Designing a minibinder against the ribosomal silencing factor RsfS

The target is RsfS from Eubacteriales, possibly a single domain of it: MEIKEKLEIIQNAIEAKKGFDIDTIFIGEKSSIADYFVICSANNKSQAESIMDEVDEKLAVQGILPRRVEGKVTSNWIIMDYEDIIVHIFLSDDREYYNLERLWKNLEIESEE

The starting design is a minibinder of 77 residues: PSKEKFERIKKLLKKLVEEDFKDRFKLPELAVKSYKELLELAKTEEQLEDIYEQYLKVVRGFDPERAEEVEKIVKEQ

Backbone model:
């Protein structure tokens, strides 16, 4: 499955469970971690888990399983590792706190000098 | 700032991120790896300072006393 199709499935799954402020960032030019981050917010842990479950389910029916999932039990920050795409599900208060999307965007801009 | 000082601070911050995010706060491994990769890729003092300030903000939210300790450590470099 092409990466753009995987991104669309992930974005739709997040929207279906009312995840918000969805941001998709290409990091593959510089990063060895992945090609894309998909970052979204949830209002509470129950919603964050519902978003995680929907992403997992929608990709699983396509035969796509995560390499690993972190933070689903003990943190306000769930990470789903699909190798070329990393999905970040934050409680909204924690998202601004870690600010990964701004840091990666700023790093990418500076490299164009 | 000298290139030697820049690399020394980068190395220190990568160590501090691991100690605080991984060991103290038990944040997800990919979160720790992401911050360490950002630090490794930083090429300018402005980029490094931006990452440091964000890291410090995270530390302060978990443990304000640790954040003060980190500030002293970095200032002494």
């Amino acid at each position: 499955m092409e990466i753009k199709e995987k991104l669309e499935i992930i974005q739709n799954a997040i929207e279906a469970k009312k995840g918000f402020d969805i941001d998709t960032i290409f990091i593959g030019e510089k990063s060895s971690i992945a090609d894309y981050f998909v970052i979204c917010s949830a209002n509470n842990k129950s919603q964050a888990e519902s978003i995680m479950d929907e992403v997992d389910e929608k990709l699983a029916v396509q035969g796509i399983l995560p390499r690993r999932v972190e933070g689903k039990v003990t943190s306000n920050w769930i990470i789903m590792d699909y190798e070329d795409i990393i999905v970040h599900i934050f409680l909204s208060d924690d998202r601004e706190y870690y600010n990964l999307e701004r840091l990666w965007k700023n790093l990418e801009i500076e490299s164009e000098e | 700032p000298s290139k030697e000082k820049f690399e020394r601070i980068k190395k220190l911050l990568k160590k501090l991120v691991e100690e605080d995010f991984k060991d103290r706060f038990k944040l997800p491994e990919l979160a720790v790896k992401s911050y360490k990769e950002l630090l490794e890729l930083a090429k300018t003092e402005e980029q490094l300072e931006d990452i440091y300030e964000q890291y410090l903000k995270v530390v302060r939210g978990f443990d304000p006393e640790r954040a003060e300790e980190v500030e002293k450590i970095v200032k002494e470099q």

The site combines a helical stretch of the target, including Y97, Y98, R102, L103, W104 and L107, with strands carrying F37, R68, E70, W77 and I79, and a loop around K30 to I33. The binder lays its second helix and the preceding loop across this surface, while its third helix follows the helical stretch.

All structures and binding outcomes here are computed predictions, not measured results. Each variant makes one or more substitutions in the running best, which at first is the starting design.

What happens if the binder takes E37→Y, Q47→K and G61→M together? E37 hydrogen bonds to target S31 and S32 and rests against I33 and W104, Q47 lies on target L107 and E110, and G61 makes a backbone hydrogen bond to target Y97. The variant is disfavored by the calculation. It has no reliable bound arrangement, so there are no new contacts to read, and no one substitution can be blamed.

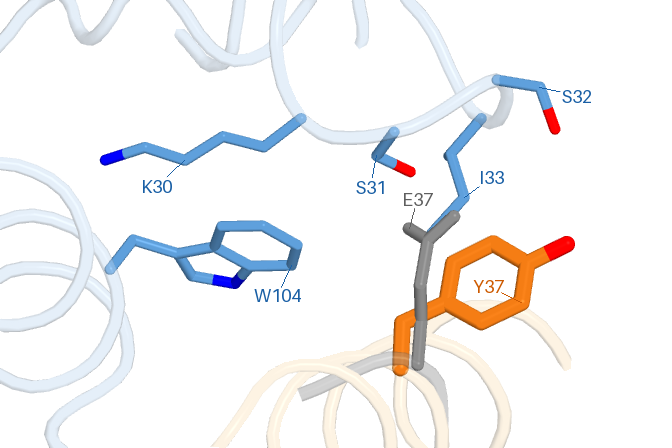
Binder E37→Y beside target K30, S31, S32, I33 and W104, with the old side chain gray, the new one orange and target residues blue. Here and below, any dashes link polar atoms that lie close in one sampled model; a bond that most other predictions lack is treated as absent in the text.

How does V58→L fare, where valine touches target Y97 and Y98 and makes a backbone hydrogen bond to Y97? It scores about level with the running best, and valine stays. Leucine keeps only the packing against Y97, and binder L30 and Q54 also lose contacts. Its larger nonpolar surface may offset these losses.

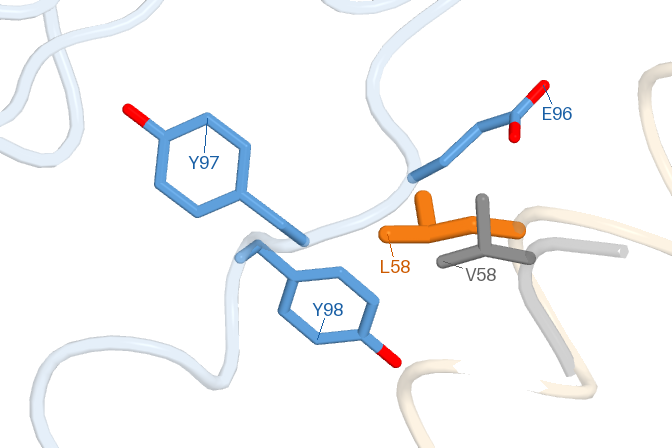
Binder V58→L with target E96, Y97 and Y98.

What about K57→V next door, replacing a lysine that lies against target Y97? This is predicted to strengthen binding and becomes the running best. Valine touches the same tyrosine, so the contacts do not explain the gain. Perhaps a compact nonpolar group covers the ring at less cost than a long, flexible, charged one.

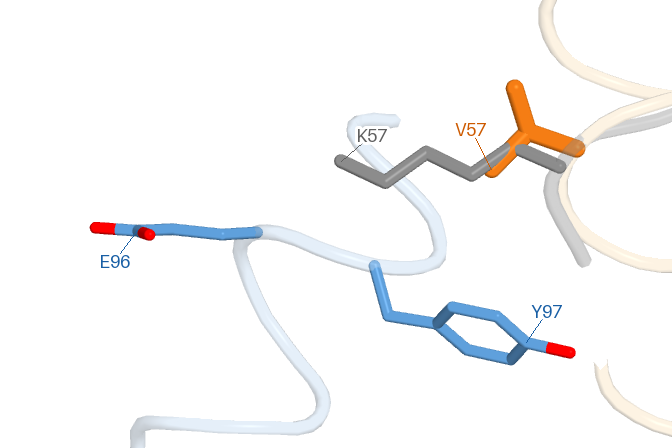
Binder K57→V near target E96 and Y97.

Does length matter in Q54→N? The glutamine hydrogen bonds to target N99, R102 and the backbone of Y97, and touches Y98 and L103. The variant scores below the running best. Asparagine bonds to the backbone of target Y97 and Y98 and still meets L103, but lets go of N99 and R102, while binder F62 leaves Y97. The shorter amide probably cannot span the same partners.

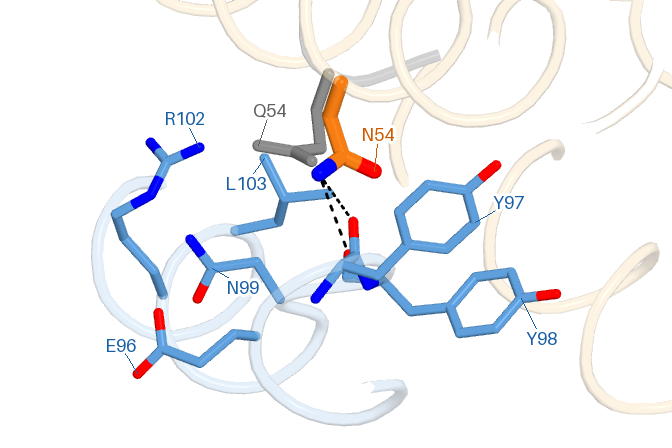
Binder Q54→N among target Y97, Y98, N99, R102 and L103.

What follows from L27→I, P28→D and A31→G? L27 sits against target Y98, P28 against target E70 and I79, and A31 against target W77. The variant is predicted to bind far more weakly and cannot be placed with confidence. An acid beside target E70 and a floppier entry into the second helix are both plausible causes, though their effects cannot be separated.

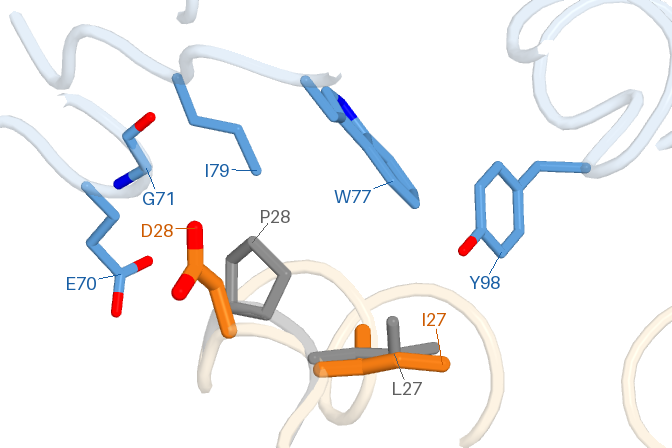
Binder P28→D and L27→I, laid onto the earlier design's pose, near target E70, G71, W77, I79 and Y98.

Now take K15→E in the first helix, where the lysine has no lasting contact with the target. What should we expect? The substitution is expected to reduce affinity. Glutamate makes no steady contact either, although binder F62 loses its packing on target Y97. The effect is presumably indirect, perhaps through the binder's overall charge or the arrangement of its helices.

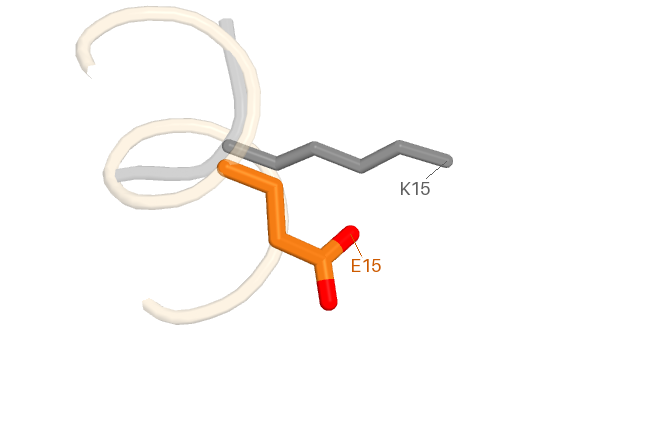
Binder K15→E, with no target residue close enough to draw.

What does D50→A do, when the aspartate forms a salt bridge with target R102 and a hydrogen bond with N106? It is predicted to weaken binding. Alanine only grazes target L103, and binder Q54 loses its bond to R102. Alanine generally suits a helix, but that apparently does not repay the loss of a matched charge and a hydrogen bond.

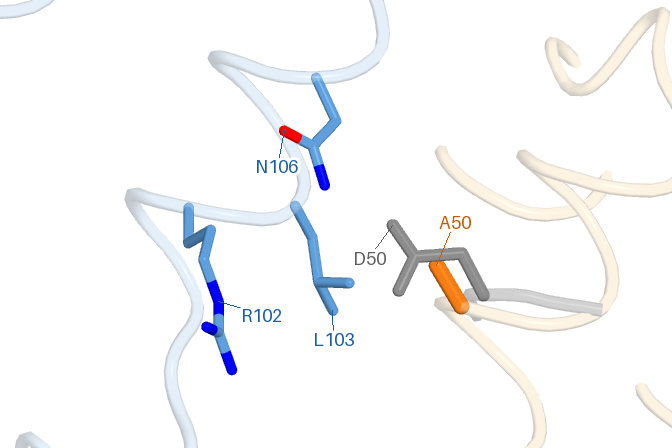
Binder D50→A facing target R102, L103 and N106.

How do three larger residues, P28→L, S34→Y and D50→F, work out? P28 touches target E70 and I79, S34 hydrogen bonds to target W104, and D50 pairs with target R102 and N106. The calculation strongly disfavors the variant and finds no dependable pose. Crowding at position 34 and the missing acid at 50 could both contribute, as could losing the proline.

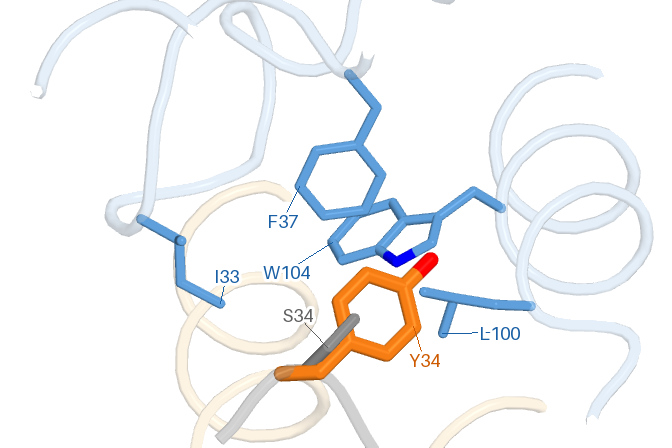
Binder S34→Y, laid onto the earlier design's pose, among target I33, F37, L100 and W104.

And D50→V alone, again replacing the partner of target R102 and N106? It scores far below the running best. Valine merely brushes target L103 and N106, and binder Q54 loses its bond to R102, although G61 picks up a backbone bond to target Y97. Valine lacks the charge just as alanine does, and its poorer fit to a helix may account for the larger drop.

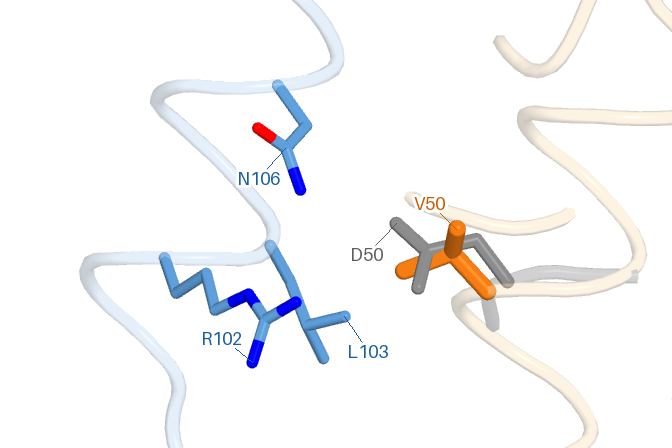
Binder D50→V beside target R102, L103 and N106.

What comes of S34→A, which removes the hydroxyl that bonds to target W104? The variant is predicted to bind more weakly. Alanine settles against target L100 instead, and binder F62 loses its packing on target Y97. A small polar partner for the tryptophan's ring NH seems more useful here than a little nonpolar contact.

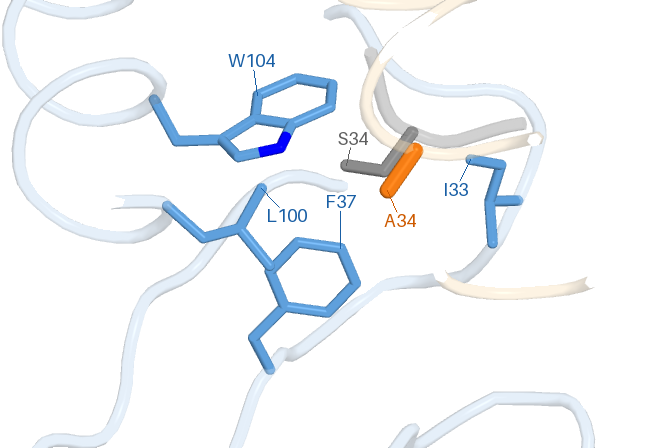
Binder S34→A with target I33, F37, L100 and W104.

Where do L27→Y, L41→Y and V57→T lead? L27 meets target Y98, L41 lies among target K30, W104 and L107, and V57 rests on target Y97. Together they are expected to reduce affinity greatly, and no trustworthy complex emerges. Each brings a hydroxyl to a nonpolar contact and the tyrosines add bulk, which may spoil the fit, but the responsible change is not isolated.

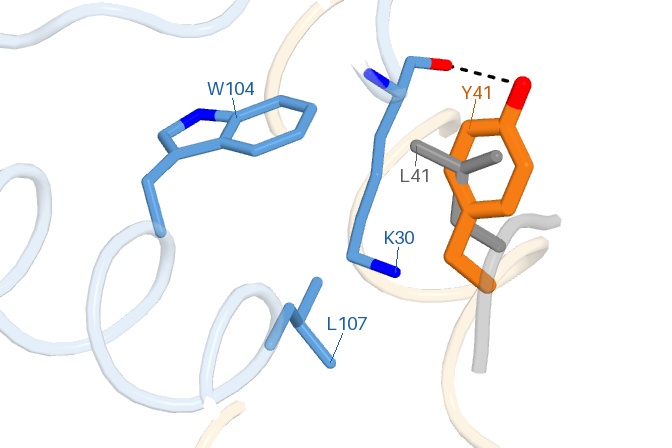
Binder L41→Y near target K30, W104 and L107.

What does L27→I do by itself, at the leucine that touches target Y98? It scores below the running best. Isoleucine still meets Y98, and binder F62 even gains a backbone hydrogen bond to target Y97, so the contacts leave the result unexplained. Branching closer to the backbone may suit this loop less well.

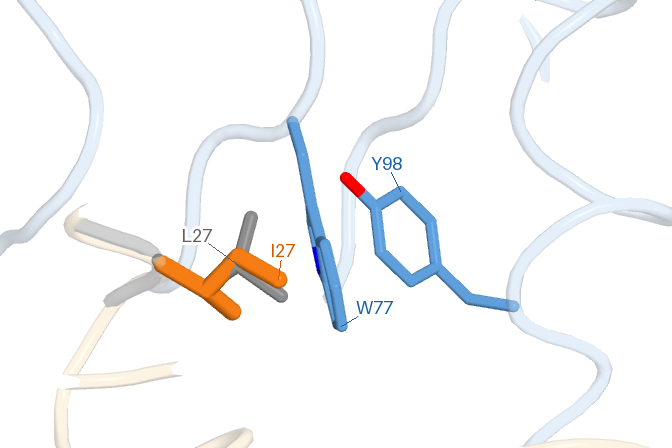
Binder L27→I with target W77 and Y98.

How about E37→I, given that the glutamate both bonds to target S31 and S32 and leans on the nonpolar I33 and W104? The substitution is predicted to weaken binding sharply, leaving the binder without a credible placement. A bulky branched group may crowd the target loop while offering its serines nothing to bond with.

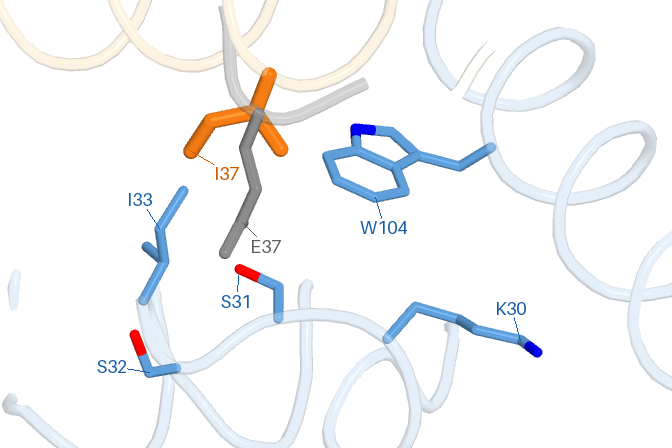
Binder E37→I beside target K30, S31, S32, I33 and W104.

What is the net effect of D23→K, L30→M and L41→A? D23 has no steady target contact, L30 touches target R68, I79 and D81 with a backbone bond to E70, and L41 touches target K30, W104 and L107. Predicted binding is essentially unchanged, and the variant is not kept. Methionine retains the backbone bond and reaches target I33, F37, I79 and I86, while binder P28 gains target W77. Alanine scarcely reaches target K30 and L107, and binder S34, E37 and Q54 each lose a contact. Gains and losses may be cancelling.

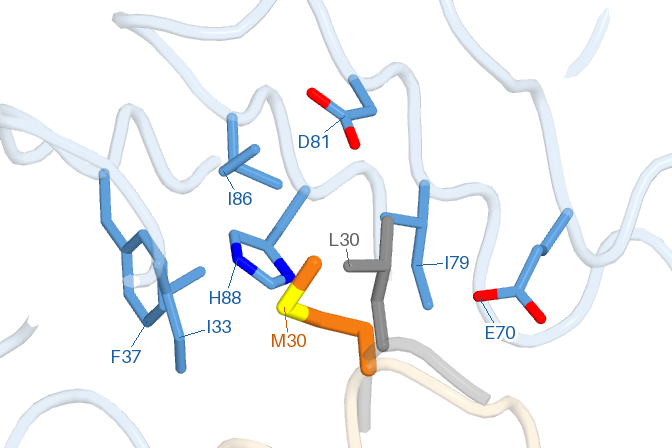
Binder L30→M among target I33, F37, E70, I79, D81, I86 and H88.

What if the glutamate facing target S31, S32, I33 and W104 becomes small and polar, through E37→S? The calculation disfavors it. Serine bonds to target S31 and touches I33 and W104, but no longer holds S32. With nothing else changed, that loss may be the cost, and serine's small size may explain why it does less harm than isoleucine.

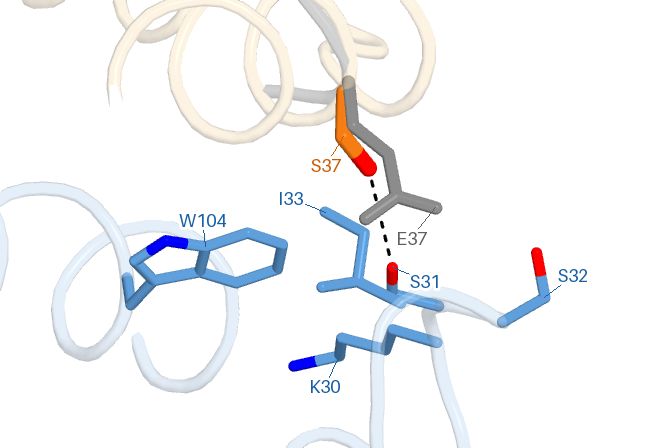
Binder E37→S near target K30, S31, S32, I33 and W104.

How does the interface respond to A31→N, where alanine's methyl group lies against target W77? The variant scores far below the running best, and its position on the target is uncertain. The likely reading is a tight, nonpolar space with neither room nor bonding partners for an amide.

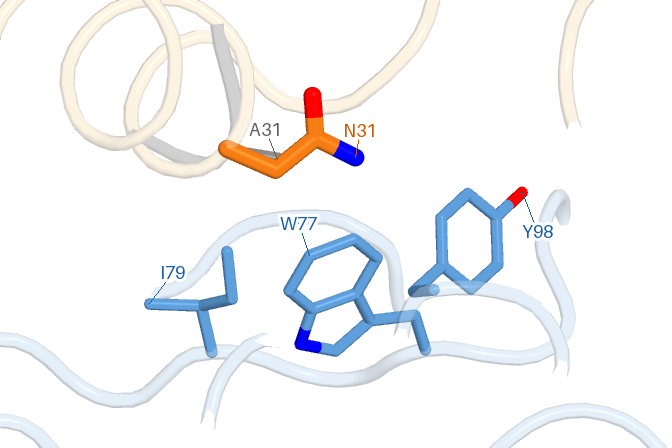
Binder A31→N facing target W77, I79 and Y98.

What do E29→D, L30→M and E37→A add up to? E29 forms a salt bridge with target R68 and a backbone bond to the like-charged E70. L30 touches target R68, I79 and D81 and also bonds to E70, while E37 engages target S31, S32, I33 and W104. This variant is predicted to bind more tightly, and all three substitutions join V57 in the running best.

Aspartate keeps the glutamate's interactions and also packs against target R68. Methionine again extends to target I33, F37, I79 and I86, binder P28 gains target W77, and A37 touches only target W104. Better filling of the nonpolar patch and a closer fit to the arginine may outweigh the lost serine bonds, but no single substitution can take the credit.

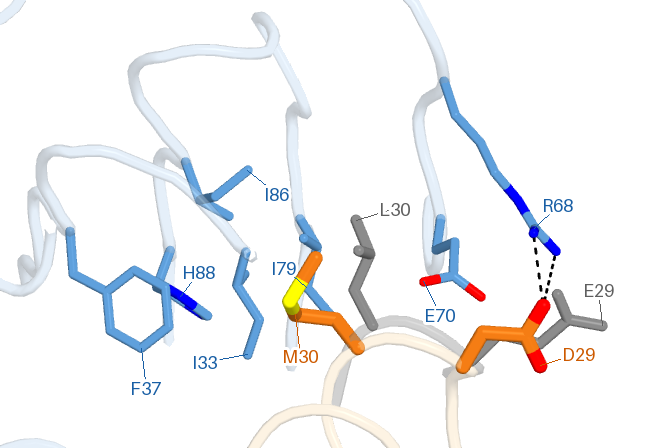
Binder L30→M and E29→D with target I33, F37, R68, E70, I79, I86 and H88.

What does V58→I do at the valine that touches target Y97 and Y98 and bonds through the backbone to Y97? It is expected to enhance affinity and is carried forward. Isoleucine preserves all those contacts, though binder Q54 loses its bond to target R102. Since leucine brings no gain here, the benefit probably comes from adding a carbon while keeping valine's branching, which maintains contact with both rings.

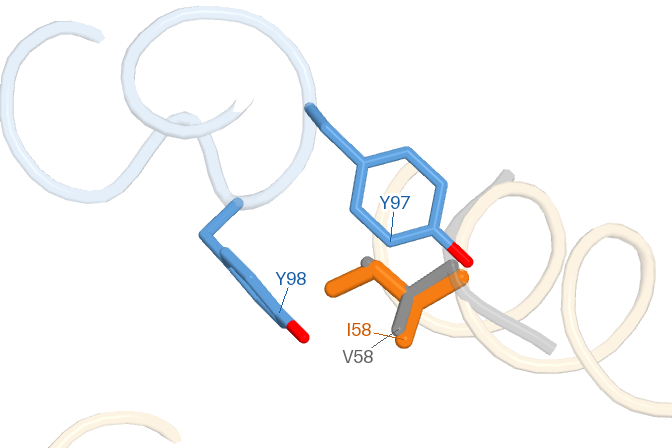
Binder V58→I against target Y97 and Y98.

What results from L12→G, D29→E and G61→K? L12 in the first helix has no steady target contact, D29 engages target R68 and E70, and G61 now only skims target Y97. The variant is strongly disfavored by the calculation. Lysine forms a salt bridge with target D94 and lies on Y97, and binder Q54 gains bonds to target E96 and R102. However, E29 keeps the salt bridge to target R68 without the packing, binder S34 and I58 lose their hydrogen bonds, and F62 leaves target Y97. G12 still makes no steady target contact, but it may destabilize the binder's own fold, an inference this combination cannot confirm.

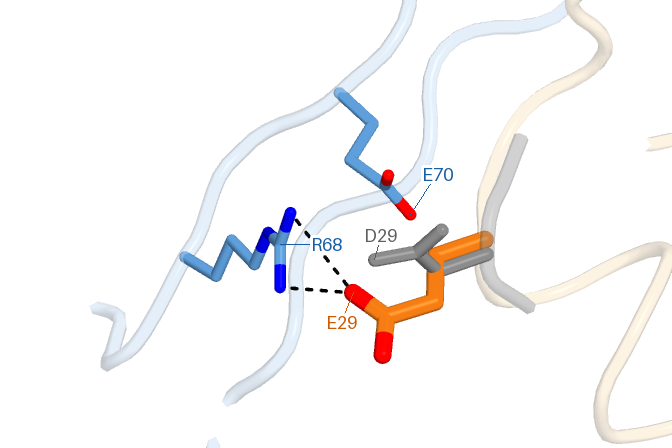
Binder D29→E beside target R68 and E70.

The best design overall carries E29→D, L30→M, E37→A, K57→V and V58→I. It has a confidently modelled interface and is predicted to bind far more tightly than the start: PSKEKFERIKKLLKKLVEEDFKDRFKLPDMAVKSYKALLELAKTEEQLEDIYEQYLVIVRGFDPERAEEVEKIVKEQ

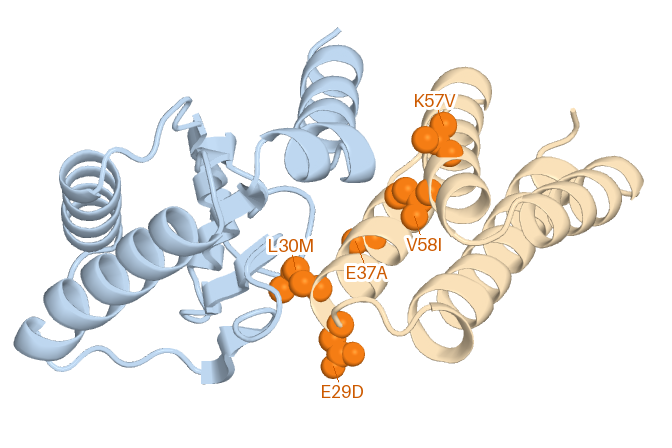
The whole final complex, with the target pale blue, the binder pale orange and side chains that differ from the start as orange spheres.

So what does this target want from a binder? Over the target's strands and nearby Y98, the predictions favor leucine at binder position 27 and a small alanine at 31 against target W77, with P28 retained between them. They also favor, as a set, aspartate at 29 for target R68, methionine at 30 for the patch of target I33, F37, I79 and I86, and alanine at 37.

Along the target's helical stretch, they favor serine at 34 for target W104, an acid at 50 for target R102 and N106, the reach of glutamine at 54, and branched nonpolar residues against target Y97, namely valine at 57 and isoleucine at 58. Binder Y35 and L38 cover target L103 and its neighbors, though neither is varied here. The predictions argue against enlarging position 31, placing bulky groups at 37, making 50 nonpolar or shortening 54, and against assuming that a residue away from the interface is free to change.